# Fitting a minibinder to a sigma factor's mixed surface

How do you cover greasy side chains when charged ones stand right beside them? This site on a bacterial sigma-70 family RNA polymerase sigma factor mixes leucine, valine, isoleucine and tyrosine with arginine, lysine and glutamate. A binder must exclude water from the first group without stranding the charges of the second.

Target sequence: MIHDDESDDSLMEKAAAGNTAAFDRIVRRHQHRLQRFATRMLGGDSARGADVAVGAFLRLWESRGTFRSCGQLGAWLLKSAYRQCLDLLGERIHEPLDADFGTPGESLDARVEKTALAQAVRDAVMELPQSHRAVLVLSVYEGMSYDAIAAALEIPAGTVASRKNHAISILRGRLAAWNDDLLELRQ

The starting design, an 86-residue helical minibinder: MSKYMMAYEIAKRRIEKLEGASARERSNALLQIMVMFVSTFPAKFLDELMYYLRKINRSETVDEMLDVLEKIRELIKEIEEYEARQ

Modelled complex:
């Protein structure tokens, strides 16, 4: 298979000139990360996650004539998706999370112990403050560097580090209550 | 690259950074690996995944951890074959 070496900047120049095939290549290159990020921000709601990813690409297409990424298209797309996630979550006020966390589409068999752990992890991530959740998702699930996360979220790299450390501390406490023997230190 | 192999590569890089790491750094890395894998793997395979994660947690050296991680890579092949038949 031939590797796609064309840069995002080159593809966007073609898209600005009306080349829809170039824009399709951008979408194929970036869509899965955007969908994964949005879905995890929204508690596993893959339909809403897909809508967020589509929205980010629509905003990119609308801006194609004036867009300048300078190698930062991925960061721009993540920031666009993040802002829409915050709007959907009611970004000013976190809701009390002691209420029903029901995940739409969960099967009745999700009550099995192994699905209980997966649900506990999902619930713990959703209990994070939204800014900490974004850092956790991009670092832990997407493996992005602190510098790349800082660029995408437009925050200092030191803030990325402190938010990640705080999120990890919260997850440790929440998950230790459900299954502690894996998480204990070993010498 | 599948989402499973992406997760494997992320876990591998985290483990490789643990040479000389403190017990706290090691514990934090293992928590991140568990959170990622549990969220990524199909429920059917979680018992086997957790078995290997416990072995990684009890390993004494980075090389031992990486040896166990290779068992998770083999599990990923099984998952991909299972999904291809669906």
């Amino acid at each position: 298979m031939i590797h796609d070496d064309e840069s995002d900047d080159s593809l966007m120049e073609k898209a600005a000139a009306g080349n829809t095939a170039a824009f399709d290549r951008i979408v194929r290159r970036h869509q899965h990360r955007l969908q994964r990020f949005a879905t995890r921000m929204l508690g596993g709601d893959s339909a809403r996650g897909a809508d967020v990813a589509v929205g980010a690409f629509l905003r990119l297409w609308e801006s194609r004539g004036t867009f300048r990424s300078c190698g930062q298209l991925g960061a721009w797309l993540l920031k666009s998706a993040y802002r829409q996630c915050l709007d959907l979550l009611g970004e000013r006020i976190h809701e009390p999370l002691d209420a029903d966390f029901g995940t739409p589409g969960e099967s009745l068999d999700a009550r099995v112990e192994k699905t209980a752990l997966a649900q506990a992890v999902r619930d713990a991530v959703m209990e994070l403050p939204q800014s900490h959740r974004a850092v956790l998702v991009l670092s832990v699930y997407e493996g992005m560097s602190y510098d790349a996360i800082a660029a995408a979220l437009e925050i200092p790299a030191g803030t990325v580090a402190s938010r990640k450390n705080h999120a990890i501390s919260i997850l440790r406490g929440r998950l230790a209550a459900w299954n502690d023997d894996l998480l204990e230190l070993r010498q | 690259m599948s989402k499973y192999m992406m997760a494997y590569e992320i876990a591998k890089r985290r483990i490789e950074k643990l040479e000389g790491a403190s017990a706290r750094e090691r514990s934090n890395a293992l928590l991140q690996i568990m959170v990622m894998f549990v969220s990524t793997f199909p429920a059917k395979f979680l018992d086997e995944l957790m078995y290997y994660l416990r072995k990684i947690n009890r390993s004494e050296t980075v090389d031992e951890m990486l040896d166990v991680l290779e068992k998770i890579r083999e599990l990923i092949k099984e998952i991909e074959e299972y999904e291809a038949r669906q």

All structures and binding effects here were computed, and none was measured. Each mutant was made from, and compared with, the current lead.

## p.Arg14Leu

Binder Arg14, on helix 1, hydrogen-bonded to the backbone of target Ser139 and sat near the target's similarly charged Lys164. With leucine there, predicted affinity fell. Leu14 found no lasting contact, suggesting that the hydrogen bond was worth more than any relief from repulsion.

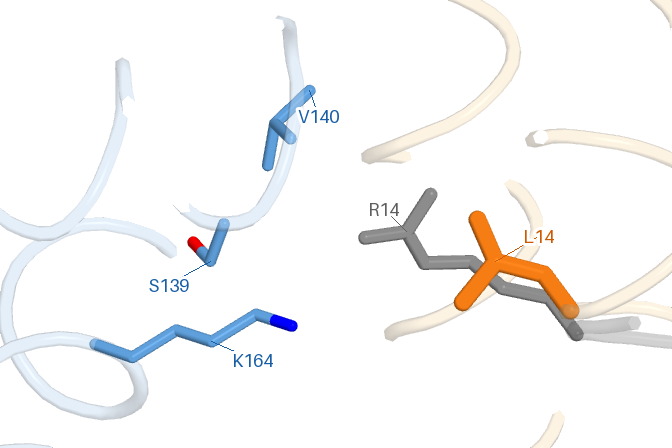
p.Arg14Leu, with the old side chain in gray, the new in orange, and target Ser139, Val140 and Lys164 in blue. The close-ups each come from a single predicted structure, whose polar contacts are dashed; the description keeps to bonds found in a majority of the models.

## p.Gln32Arg

On helix 2, binder Gln32 lay against target Val140 and Ile168 and hydrogen-bonded to Lys164. The arginine mutant ranked far worse. It could not be placed reliably, perhaps because a longer, positive side chain was unwelcome beside that lysine.

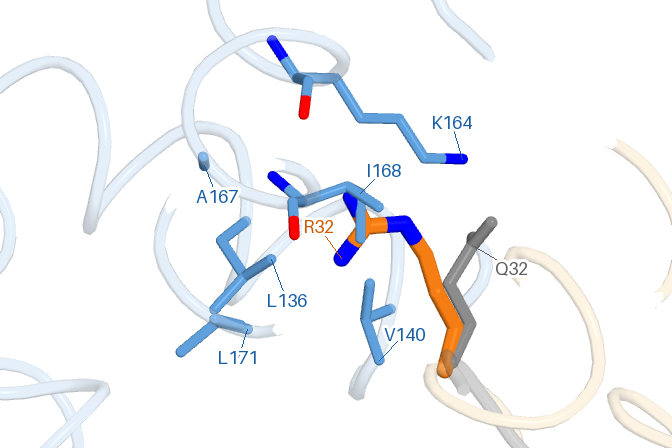
p.Gln32Arg overlaid on the earlier pose, near target Val140, Lys164 and Ile168.

## p.Met36Glu

Glutamate replaced binder Met36, which rested on target Tyr141 from helix 2. By the model, this mutant was far less likely to bind. No dependable pose emerged; burying a carboxylate against an aromatic ring was probably costly.

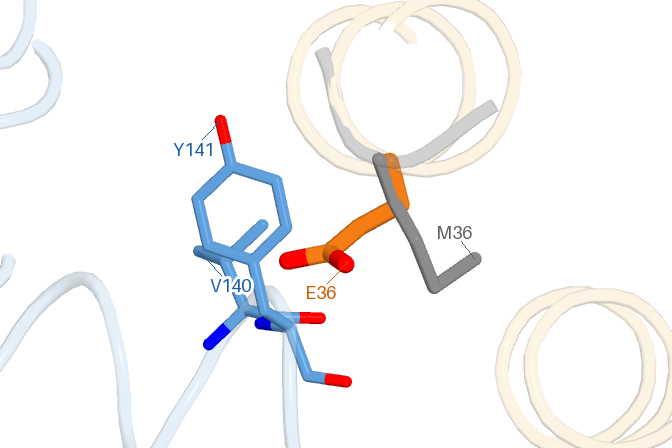
p.Met36Glu overlaid on the earlier pose, beside target Val140 and Tyr141.

## p.Gln32Tyr

Binder Gln32, touching target Val140, Ile168 and Lys164, next became tyrosine. Predicted affinity was much lower, and the binder's placement was uncertain. Since neutral tyrosine fared as arginine had, excess bulk or loss of the amide's hydrogen bond seemed a better explanation than charge alone.

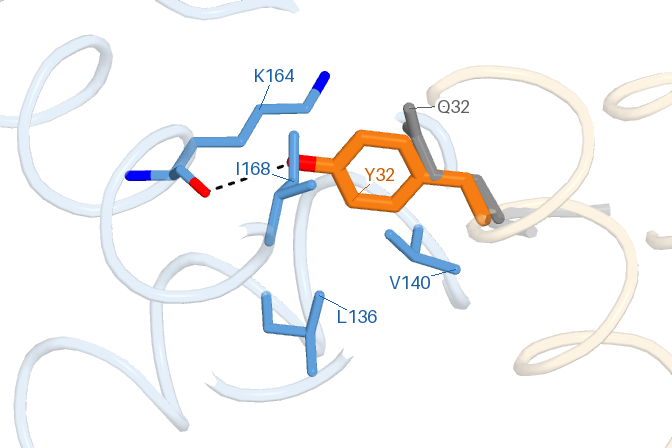
p.Gln32Tyr among target Leu136, Val140, Lys164 and Ile168.

## p.Leu31Phe

Binder Leu31, on helix 2, nestled against target Leu171, Arg172 and Leu183. With phenylalanine, predicted affinity rose sharply, and this mutant became the current lead. The ring kept the first two partners and traded target Leu183 for Ile168. Although a few contacts elsewhere disappeared, the larger side chain likely filled this hydrophobic patch better.

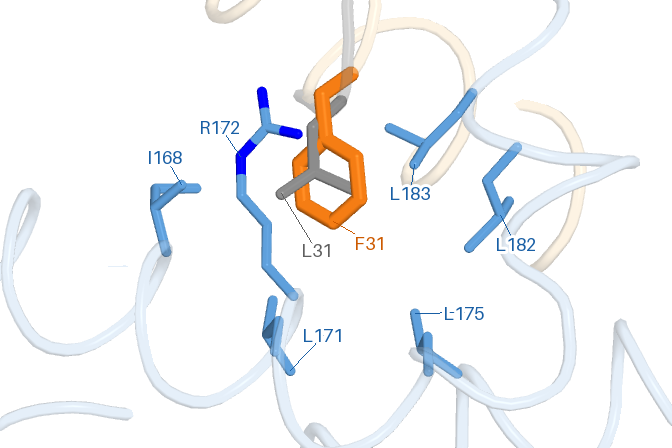
p.Leu31Phe among target Ile168, Leu171, Arg172 and Leu183.

## p.Ser27Gln

A turn earlier, binder Ser27 hydrogen-bonded to target Arg172 through both backbone and side chain, and touched Arg186. Glutamine was predicted to impair binding severely. It bonded to the backbone of target Arg186 but lost both links to Arg172, whose geometry apparently suited a short side chain.

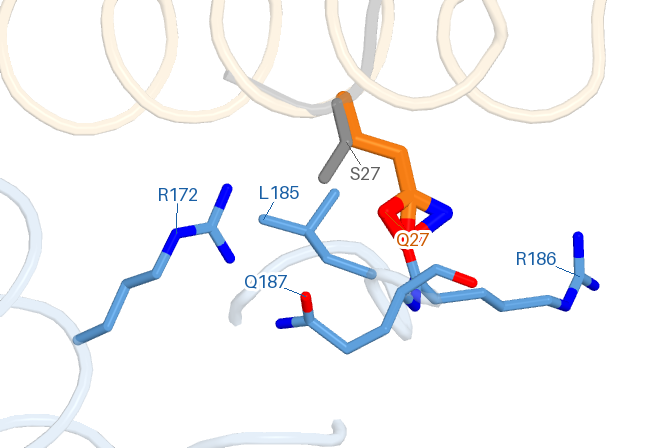
p.Ser27Gln near target Arg172 and Arg186.

## p.Phe31Tyr

This change added a hydroxyl to binder Phe31, which contacted target Ile168, Leu171 and Arg172. The mutant ranked worse. Tyr31 exchanged target Leu171 for Leu185, and binder Arg54 lost a salt bridge to target Asp181. The polar tip may have kept the ring from settling into its greasy seat.

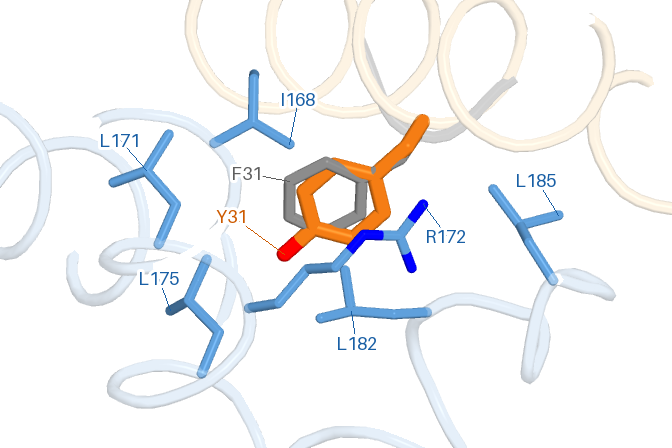
p.Phe31Tyr among target Ile168, Leu171, Arg172 and Leu185.

## p.Asp47Ala

Binder Asp47, on helix 3, only grazed target Lys114. Alanine left predicted affinity about the same and was not carried forward. It brushed the lysine just as lightly, so the charge probably contributed little in this design.

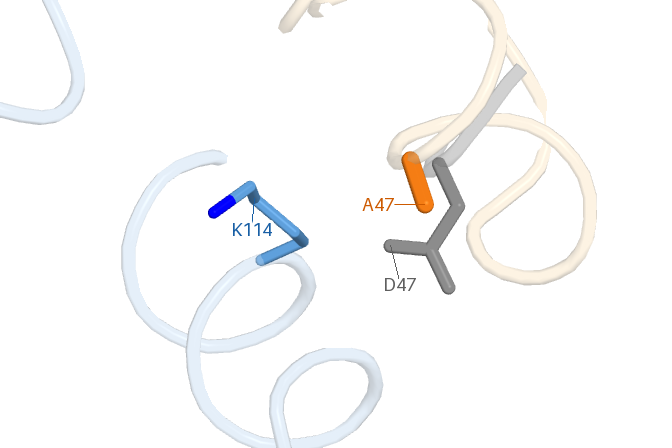
p.Asp47Ala beside target Lys114.

## p.Val35Ser

Serine replaced binder Val35, a helix 2 residue pressed against target Val121. Predicted affinity fell steeply. The model found no convincing arrangement, plausibly because a small polar group could not replace a hydrophobic contact in the middle of the interface.

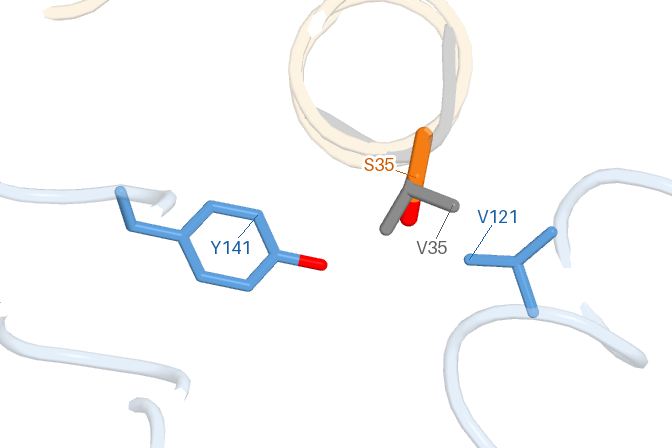
p.Val35Ser overlaid on the earlier pose, near target Val121 and Tyr141.

## p.Met36Leu

Binder Met36, the neighbor of target Tyr141, became leucine. The mutant ranked about level with the current lead, which kept methionine. Leu36 still leaned on the tyrosine. Set beside the glutamate result, this suggested that hydrophobicity mattered more here than exact shape.

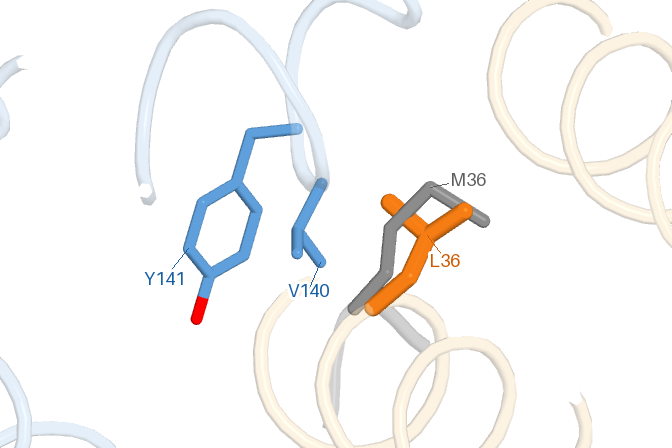
p.Met36Leu beside target Val140 and Tyr141.

## p.Met6Leu

On helix 1, binder Met6 touched target Arg36 and Glu142. Leucine was predicted to improve binding, and joined Phe31 in the current lead. Leu6 itself retained only Arg36. Elsewhere, binder Phe31 reached target Leu175, the backbone of binder Ser39 bonded to target Arg40, and binder Asp47 formed a salt bridge with target Lys114, while binder Arg54 lost its own. The benefit may have come from a subtle reseating of the binder.

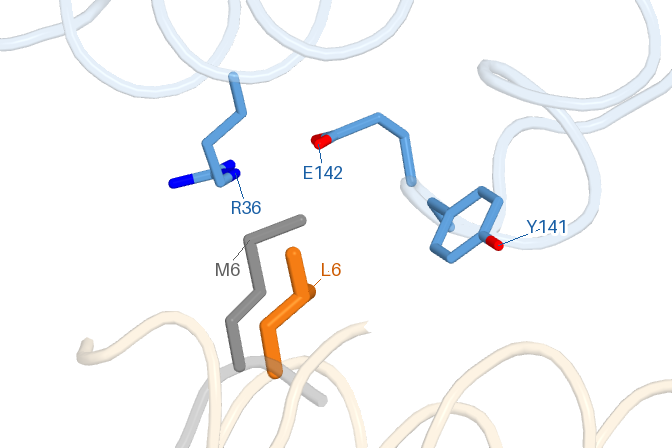
p.Met6Leu near target Arg36, Tyr141 and Glu142.

## p.Arg54His

Binder Arg54, on helix 3, now lay against target Leu183. The histidine mutant ranked far worse. It adopted a different pose, with His54 bonding to the backbone of target Val140 and touching Gly143. Arginine's long chain may have steadied the earlier arrangement, though one contact hardly explains so large an effect.

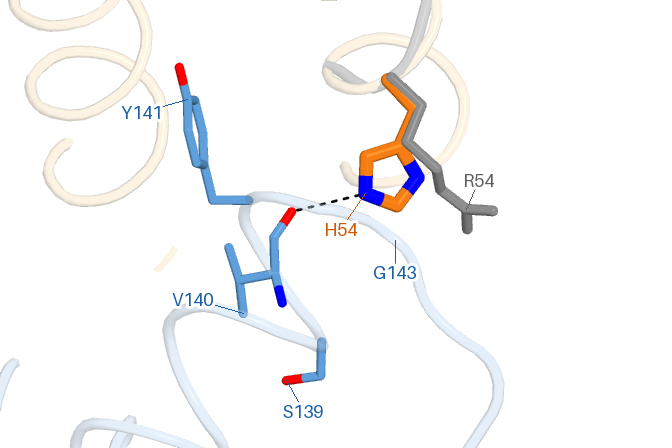
p.Arg54His near target Val140 and Gly143, with the old binder overlaid on the new pose.

## p.Phe31Leu

Binder Phe31, surrounded by target Ile168, Leu171, Arg172 and Leu175, went back to leucine, this time alongside binder Leu6. Predicted affinity was far lower. The pose shifted, Leu31 merely skimmed target Ile168, and binder Ser27 and Ser39 lost their backbone hydrogen bonds to the target. The ring appeared to anchor helix 2.

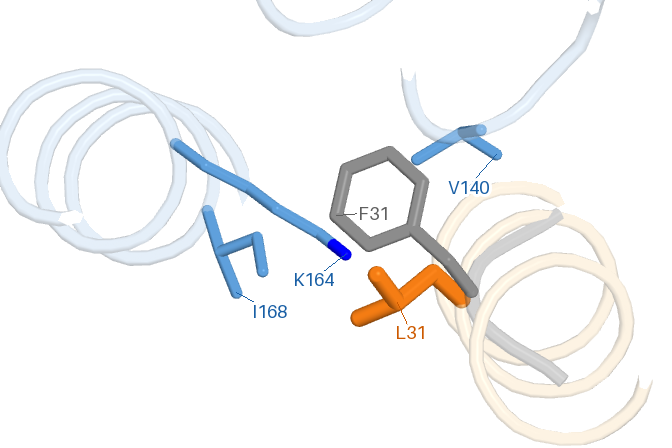
p.Phe31Leu near target Val140, Lys164 and Ile168, with the old binder overlaid on the new pose.

## p.Ile10Glu

Binder Ile10, on helix 1, covered target Glu142 and Gly143. With glutamate, the design was much less likely to bind, by the model. Glu10 made only glancing contacts, probably because it gave up hydrophobic surface and brought a negative charge toward target Glu142.

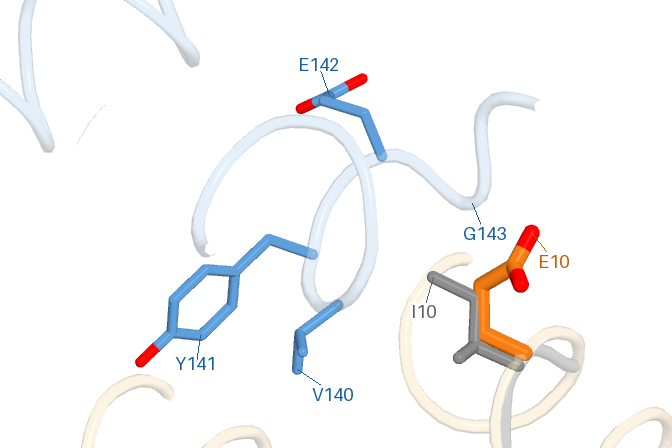
p.Ile10Glu beside target Tyr141, Glu142 and Gly143.

## p.Leu46Ser

Serine replaced binder Leu46, which rested on target Lys114 from helix 3. Predicted affinity fell. Ser46 had no stable partner, and binder Asp47 lost its salt bridge to that lysine. Leucine had likely supported the lysine's hydrocarbon stem, positioning its charged tip.

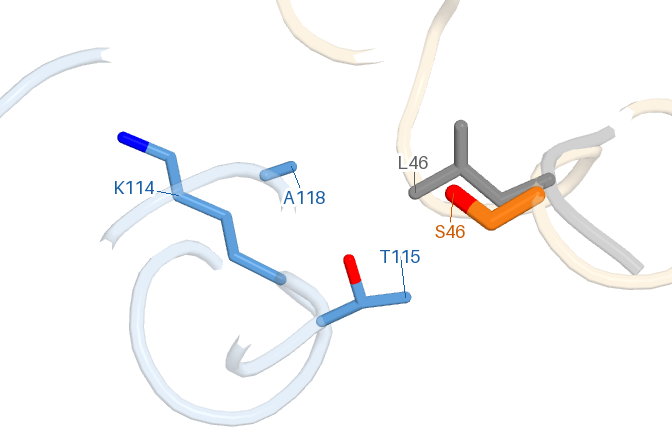
p.Leu46Ser near target Lys114, Thr115 and Ala118.

## p.Pro42Ala

Binder Pro42 sat in a loop, without any consistent target contact. The alanine mutant ranked worse. Ala42 scarcely reached target Asp100, while binder Phe31 lost target Leu175 and binder Ser39 lost its bond to target Arg40. Direct contacts at position 42 did not explain this; proline's rigidity may have helped align the helices.

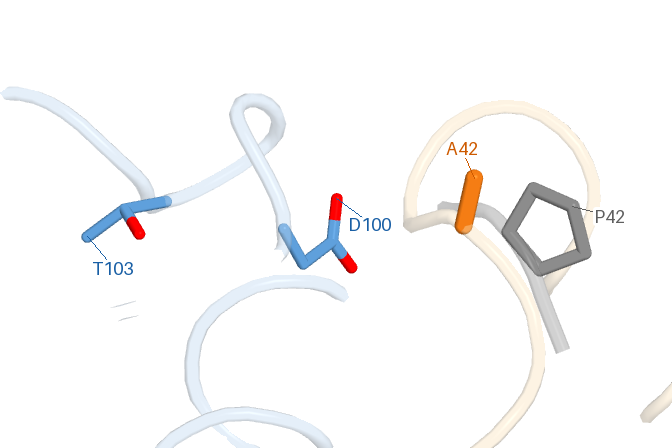
p.Pro42Ala with target Asp100 and Thr103.

## The final design: p.Met6Leu + p.Leu31Phe

The best design carried p.Met6Leu + p.Leu31Phe. It ranked far better than the start and had a confidently predicted interface.

Final sequence: MSKYMLAYEIAKRRIEKLEGASARERSNALFQIMVMFVSTFPAKFLDELMYYLRKINRSETVDEMLDVLEKIRELIKEIEEYEARQ

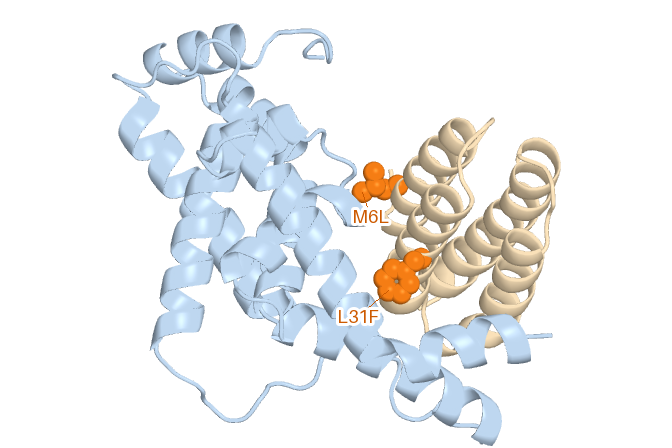
The final complex, with the target in pale blue, the binder in pale orange, and binder Leu6 and Phe31 as orange spheres.

## What this target wants

The predictions favored an interface built around binder helix 2. Position 31 preferred phenylalanine to leucine or tyrosine, facing target Ile168, Leu171, Arg172 and Leu175. Binder positions 35 and 36 favored hydrophobic side chains: valine against target Val121, and methionine or leucine against target Tyr141. Beside them, binder Ser27 and Gln32 supplied neutral, suitably sized hydrogen-bond partners for target Arg172 and Lys164.

On the binder's flanks, the model favored Leu6, Ile10 and Leu46 for packing, arginines at 14 and 54, and proline at 42. It argued against enlarging positions 27 or 32, shrinking 35 or 46 to serine, and placing a negative charge at 10 or 36.